Side-chain choices in a minibinder against a YbaK domain protein

This site asks a binder to cover hydrophobic side chains while also satisfying the charged groups, amides and exposed backbone around them. It belongs to a YbaK/aminoacyl-tRNA synthetase-associated domain-containing protein from Lactobacillaceae, and the binder is a 77-residue minibinder. All structures and outcomes here are computed predictions, and none has been tested experimentally.

Target sequence: MLEFVSVASHPEYVAPKMLSFLKSHELTDKIQVAQIDPQYADGEKLSETYGVDINQELNCLAFAGKRDGQIRYAAVVVLYGKRVNSGAVLKHAMDATKPSFANLDDVIAMTCMEFGSITPVGLPDDWQVLIDSSVKELDEVIIGGGRVDAKFKTTPQILAQLPHAKFVDQLTK

Starting binder sequence: SIAFEEMKKFLRKNRKKYSSVLNEKIKEKTGGNVKKYEADGQVIFDLTFKGEKFKVILDLQTDKQILKSDEKEITVN

Backbone model:
Amino acid sequence: MLEFVSVASHPEYVAPKMLSFLKSHELTDKIQVAQIDPQYADGEKLSETYGVDINQELNCLAFAGKRDGQIRYAAVVVLYGKRVNSGAVLKHAMDATKPSFANLDDVIAMTCMEFGSITPVGLPDDWQVLIDSSVKELDEVIIGGGRVDAKFKTTPQILAQLPHAKFVDQLTK
Amino acid sequence: SIAFEEMKKFLRKNRKKYSSVLNEKIKEKTGGNVKKYEADGQVIFDLTFKGEKFKVILDLQTDKQILKSDEKEITVN
């Protein structure tokens, strides 16, 4: 069983840049954090080891595309185990041409997050956050905490309030 | 195998690295027997270590780091 606590009560559980984001958006009391052993961070192992309901677990995948000669970034948030459909739906939702997975090292540099824990909370303000509509049906969700040793618990409604966030139908295959 | 366990420990130690830095660390550990490439939403390191072939896969679709040999495949965090 994971022990989730408010970020406000345990700010040391998040990276400094993540903490700054949470403070500036008044989220430290609205998002809970749990420390985990990184070897169990994968959603199947998280569920098996800590008893987390796998149906509450989300993945956040970074995509890049172009509009008007500029690179646009989006975090695509889906249920764990679902594969992102990078076809027409994503192209339309991003309003961008040829969306593809963003370059991993660029994502790490821009977000200061760790691979395996990329998350929609704490992204640069000009990123879109595109949340598959299936997520809306959940009461609470479990997402990466930006570090492989941390998980956040929050709600779909709080995720939808992030900068440039919206629900999008049929983002998964 | 002993080589598989050594690679697993190595990857856990280096999990926070950029893929370019990880490539350099793998080159150092394998005596240069590594090839990095990208395909279909994956960053892949094909390598030989202590006579065994491995793949290290950073799978962008599933957000997993995978260590794969002929015998087995695991997620390494």

In the starting model, binder Leu58 and Leu60 rest on a patch formed by target Phe101, Leu104 and Phe115, while binder Ser19 and Ser20 hydrogen-bond to target Asp105. Each candidate is made from the running best and compared with it.

S20K leaves predicted affinity about the same. In the binder's second helix, both Ser20 and its lysine replacement hydrogen-bond to target Asp105 through the backbone, which may explain why the side chain matters little. The starting design remains the running best.

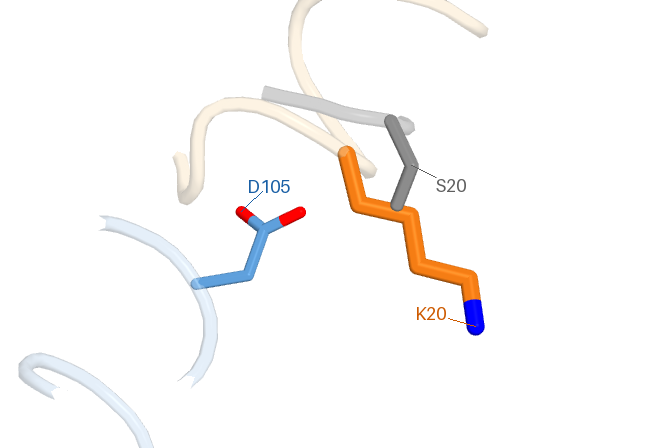
S20K beside target Asp105, with the old side chain gray, the new one orange and target residues blue. These views use one predicted model apiece and draw its polar contacts as dashes; the text goes by what most predictions agree on, which may be fewer bonds.

Q61F is strongly disfavored by the calculation and is dropped. From a binder loop, Gln61 lies against target Arg83 and Phe101 and hydrogen-bonds to the backbone of target Val84. Phenylalanine cannot supply that side-chain bond, a plausible cause, but the candidate cannot be placed reliably enough to read its contacts.

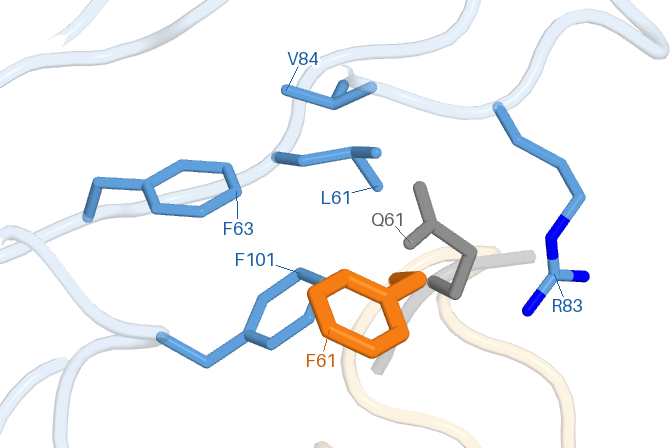
Q61F laid onto the earlier design's pose, near target Arg83, Val84 and Phe101.

With K16G, computed binding goes up sharply, and this candidate becomes the running best. Binder loop residue Lys16 forms a salt bridge with target Glu114, whereas glycine only grazes that residue. The contacts do not explain the gain. Possibly the loop benefits more from glycine's small size and backbone freedom than from the charge pair.

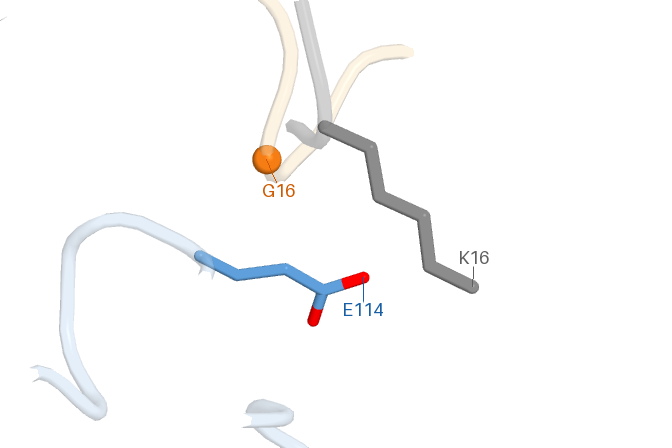
K16G beside target Glu114.

Predicted affinity is much lower for D59L, which is set aside. Asp59, in the binder's third strand, makes only glancing contact with target Phe115, and the leucine variant has no dependable bound arrangement. Direct contacts offer no explanation, though the aspartate might support the shape of the adjoining binder loop.

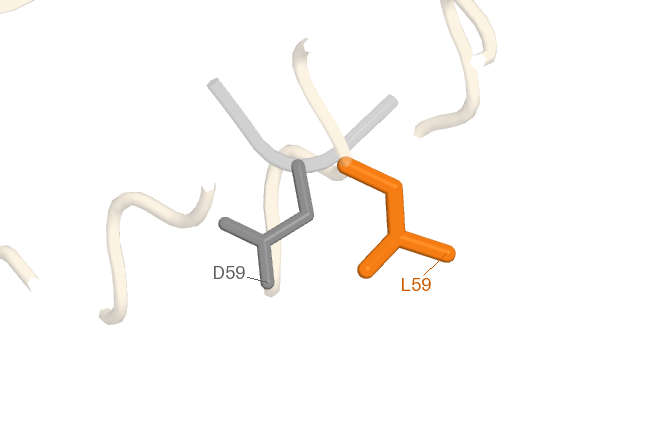
D59L, with no target residue close enough to be drawn.

The calculation favors D63S, and the mutation is carried forward. Asp63, in the binder's fourth strand, sits against target Gly116 and hydrogen-bonds to its backbone. Serine bonds instead to Asn59 in a target strand. A small, neutral hydroxyl probably suits this polar spot because it costs less to remove from water than a carboxylate.

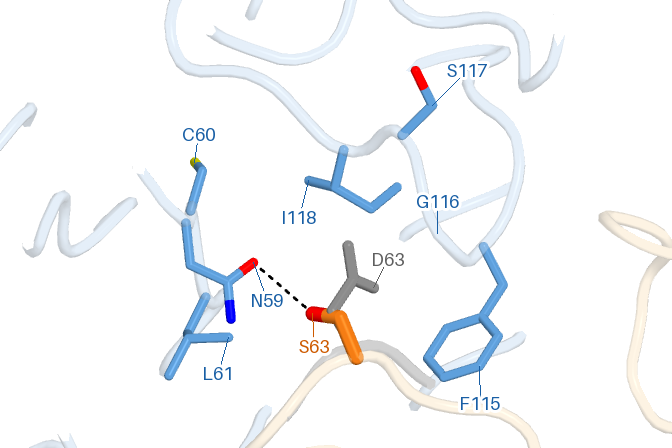
D63S among target residues including Asn59, Phe115 and Gly116.

V43I makes no appreciable difference to computed binding. Val43, in the binder's second strand, scarcely reaches target Leu104, and the longer isoleucine closes the gap. The added hydrophobic contact brings no evident benefit, so valine stays.

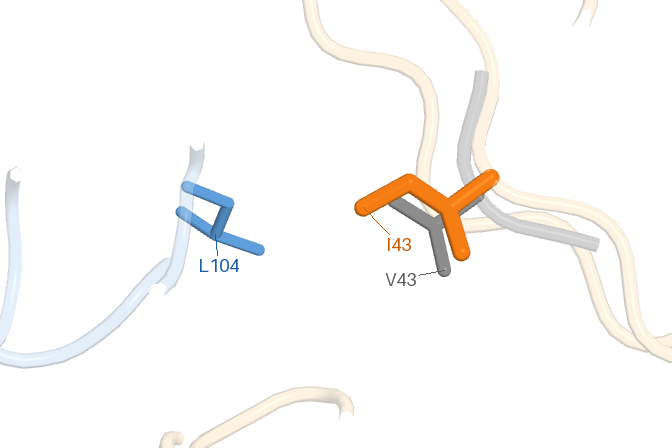
V43I beside target Leu104.

Computed binding goes down with G41F, and the running best stands. Binder loop residue Gly41 hardly meets target Phe101, while the new ring packs against it. Elsewhere, binder Arg12 and Asn77 gain contacts, but binder Gln61 trades its bond to target Val84 and its packing on target Arg83 for a hydrogen bond to that arginine. Binder Ser63 also loses its bond to target Asn59. The ring seems to unsettle polar contacts worth more than those it adds.

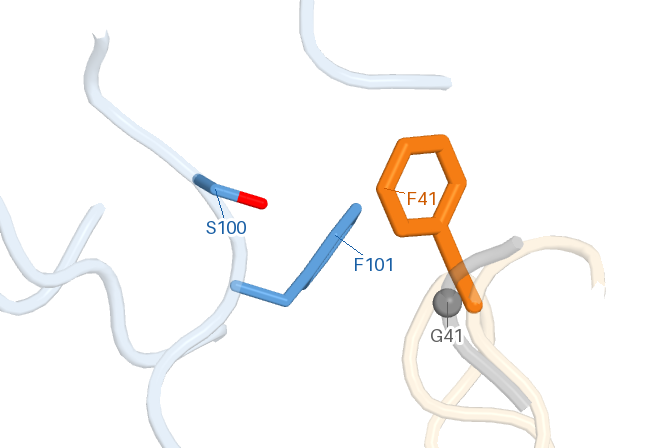
G41F near target Ser100 and Phe101.

Y18A gives higher predicted affinity and joins the running best. Binder loop residue Tyr18 lies across Asp105, Ile108 and Ala109 of the target, and alanine still touches the first two. A backbone-to-backbone hydrogen bond appears between binder Gly16 and target Phe115, while binder Asn77 loses its bond to the backbone of target Gln39. Less bulk may let the loop settle closer to the target.

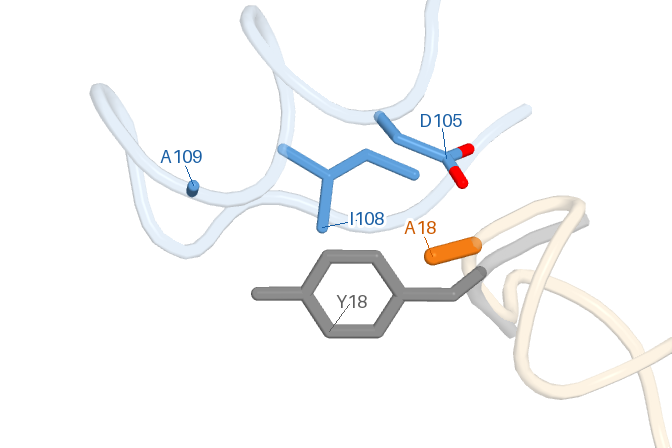
Y18A against target Asp105, Ile108 and Ala109.

On this background, S20K again leaves computed binding essentially unchanged and is not kept. Binder Ser20 now bonds to target Asp105 through both its hydroxyl and its backbone, and lysine retains only the backbone bond. The hydroxyl therefore appears dispensable.

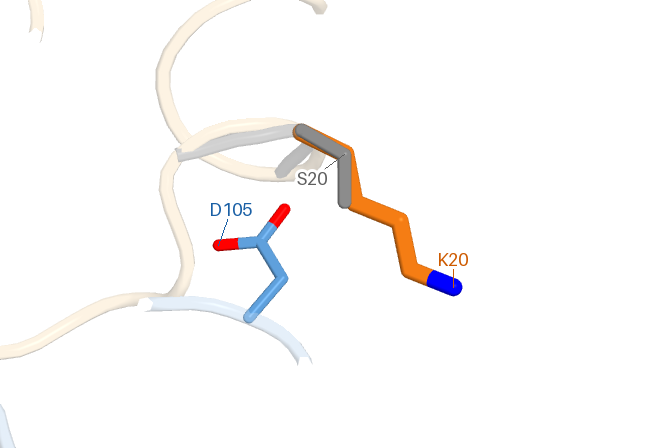
S20K on the updated binder, beside target Asp105.

K64W is disfavored by the calculation, so lysine stays. Lys64, in the binder's fourth strand, forms a salt bridge with target Asp42. Tryptophan touches and hydrogen-bonds to the same aspartate but offers no opposite charge, and the bond from binder Ser63 to target Asn59 disappears. Either loss could contribute.

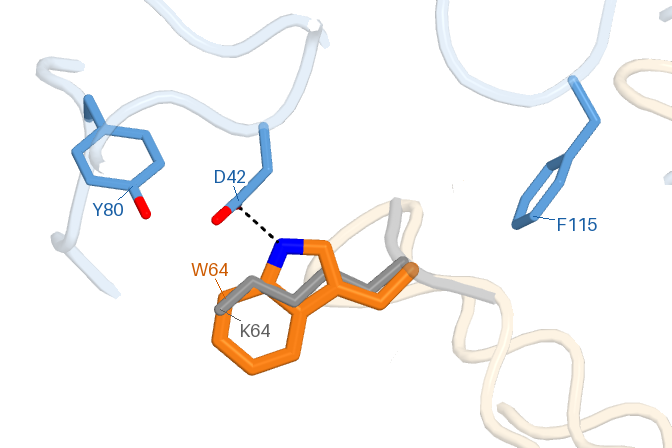
K64W near target Asp42, Tyr80 and Phe115.

For G16N, predicted affinity is lower, and glycine is retained. Binder Gly16 has a backbone hydrogen bond with target Phe115, whereas asparagine leans on target Glu114 instead. As with the original lysine, a side chain here may hold the loop away from its preferred position.

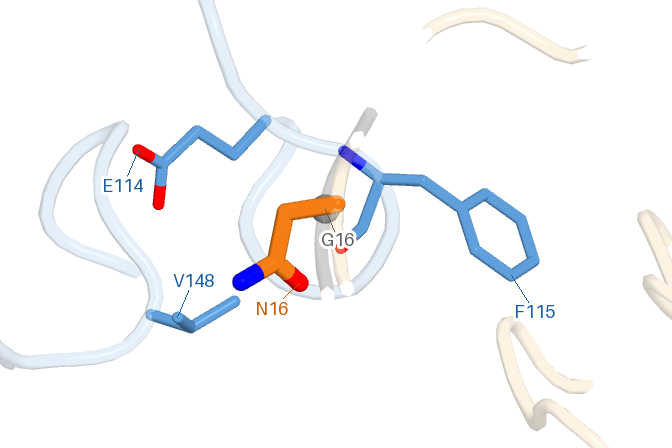
G16N near target Glu114, Phe115 and Val148.

Computed binding goes up with R15L, making it the new running best. Binder loop residue Arg15 contacts target Pro38 and Val148, and leucine keeps only the proline. Arg12, in the binder's first helix, now packs against and hydrogen-bonds to target Gln39, although it also nears the like charge of target Lys45. A compact nonpolar side chain plausibly suits the proline ring, and the new Gln39 contacts may outweigh the repulsion.

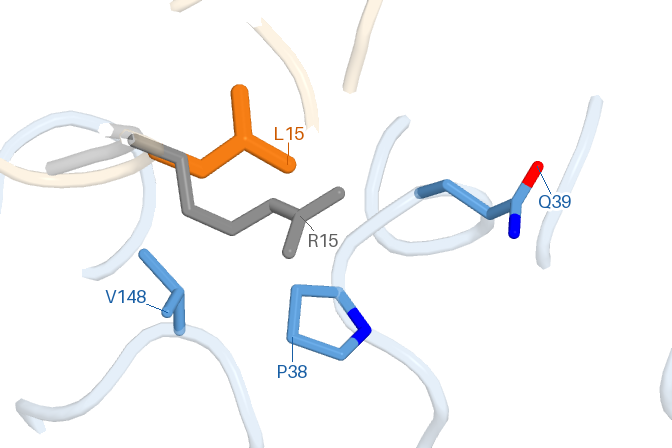
R15L near target Pro38, Gln39 and Val148.

N77S is neither favored nor disfavored by the calculation, and asparagine stays. At the binder's C terminus, Asn77 uses its backbone to bond with target Asp42 and Lys45. Serine bonds to the backbone of target Pro38 instead, and binder Thr75 stops packing against target Lys45. The terminus seems to have alternative arrangements of similar value.

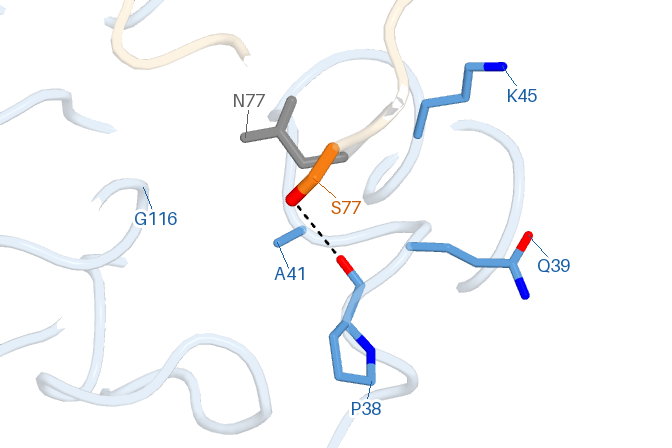
N77S among target residues including Pro38, Gln39 and Lys45.

G16M sends computed binding down steeply and is discarded. Methionine in this binder loop reaches target Glu114, Val148 and Asp149, but glycine's backbone bond to target Phe115 is gone, as is the backbone bond between binder Asn77 and target Asp42. Making room for the side chain probably shifts the binder at a cost the extra packing cannot repay.

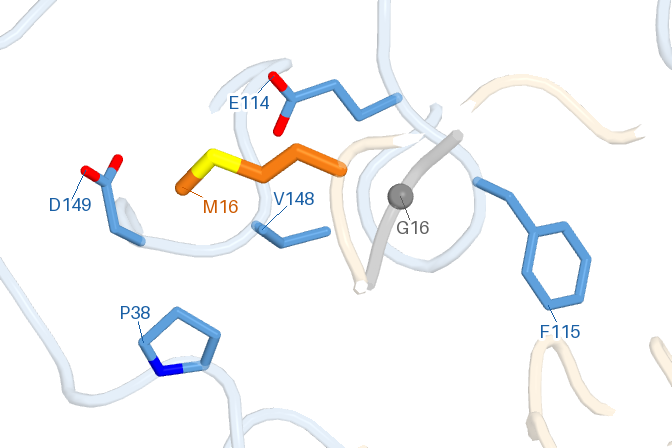
G16M among target residues including Glu114, Phe115, Val148 and Asp149.

Predicted affinity is lower with A18W, so alanine is kept. Binder Ala18 at this stage rests only on target Ile108, while tryptophan also covers target Asp105 and Ala109, much as tyrosine does. The backbone bond between binder Gly16 and target Phe115 is lost. Its absence with both aromatic residues suggests that bulk here hinders the loop's approach.

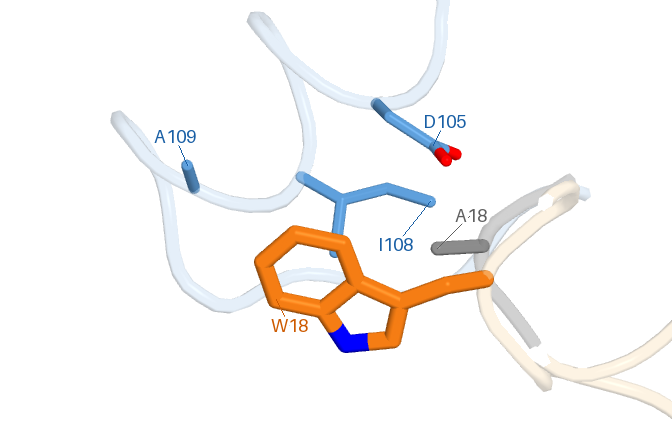
A18W against target Asp105, Ile108 and Ala109.

The calculation strongly disfavors G16R, leaving the running best in place. Arginine contacts target Val148, with no salt bridge to target Glu114, and glycine's backbone bond to target Phe115 is lost. Binder Arg12 and Leu15 also stop packing on target Gln39 and Pro38, respectively. Although Arg12 escapes the like charge of target Lys45, the long side chain appears to pry a useful stretch of the binder away.

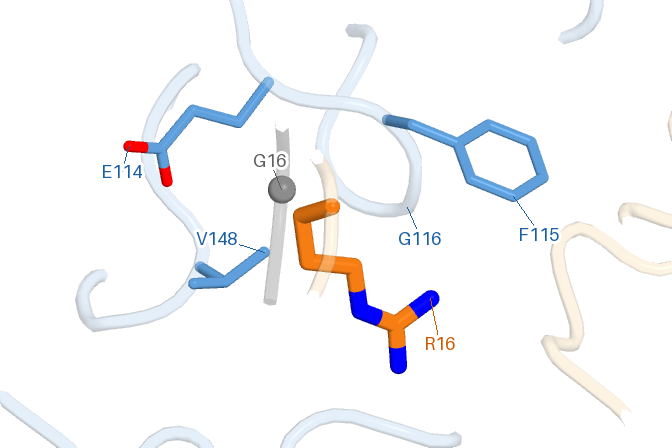
G16R near target Glu114, Phe115, Gly116 and Val148.

The best design overall carries R15L+K16G+Y18A+D63S. Its predicted affinity is much higher than that of the start, and its interface is modelled with confidence.

Final binder sequence: SIAFEEMKKFLRKNLGKASSVLNEKIKEKTGGNVKKYEADGQVIFDLTFKGEKFKVILDLQTSKQILKSDEKEITVN

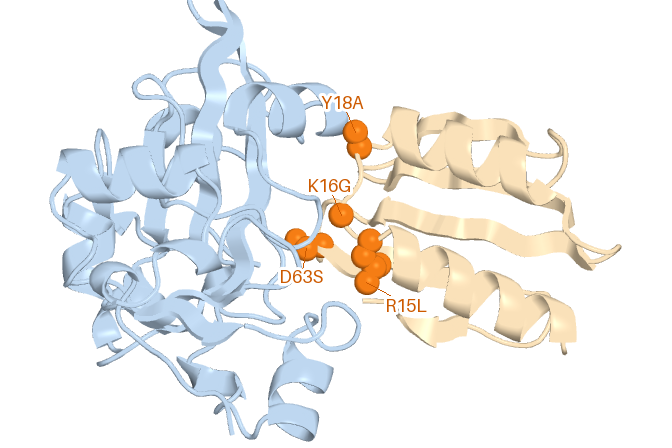
The whole final complex, with the target pale blue, the binder pale orange and the side chains that differ from the start as orange spheres.

Against this target, the predictions favor a binder loop with little bulk: leucine at position 15 against target Pro38, glycine at 16 for backbone pairing with target Phe115, and alanine at 18 against target Ile108. Binder Leu58 and Leu60 cover the hydrophobic patch and binder Ser19 bonds to target Asp105, though no candidate tests these positions. The preferred polar partners are binder Gln61 for the backbone of target Val84, a small neutral serine at 63 for target Asn59, and a positive lysine at 64 for target Asp42. Binder positions 20, 43 and 77 tolerate the substitutions tried.

The predictions argue against lysine, asparagine, methionine or arginine at binder position 16, against aromatic bulk at 18, 41, 61 or 64, and against replacing binder Asp59 with leucine. Extra side-chain packing is a poor trade in these models when it displaces the hydrogen bonds that seat the binder.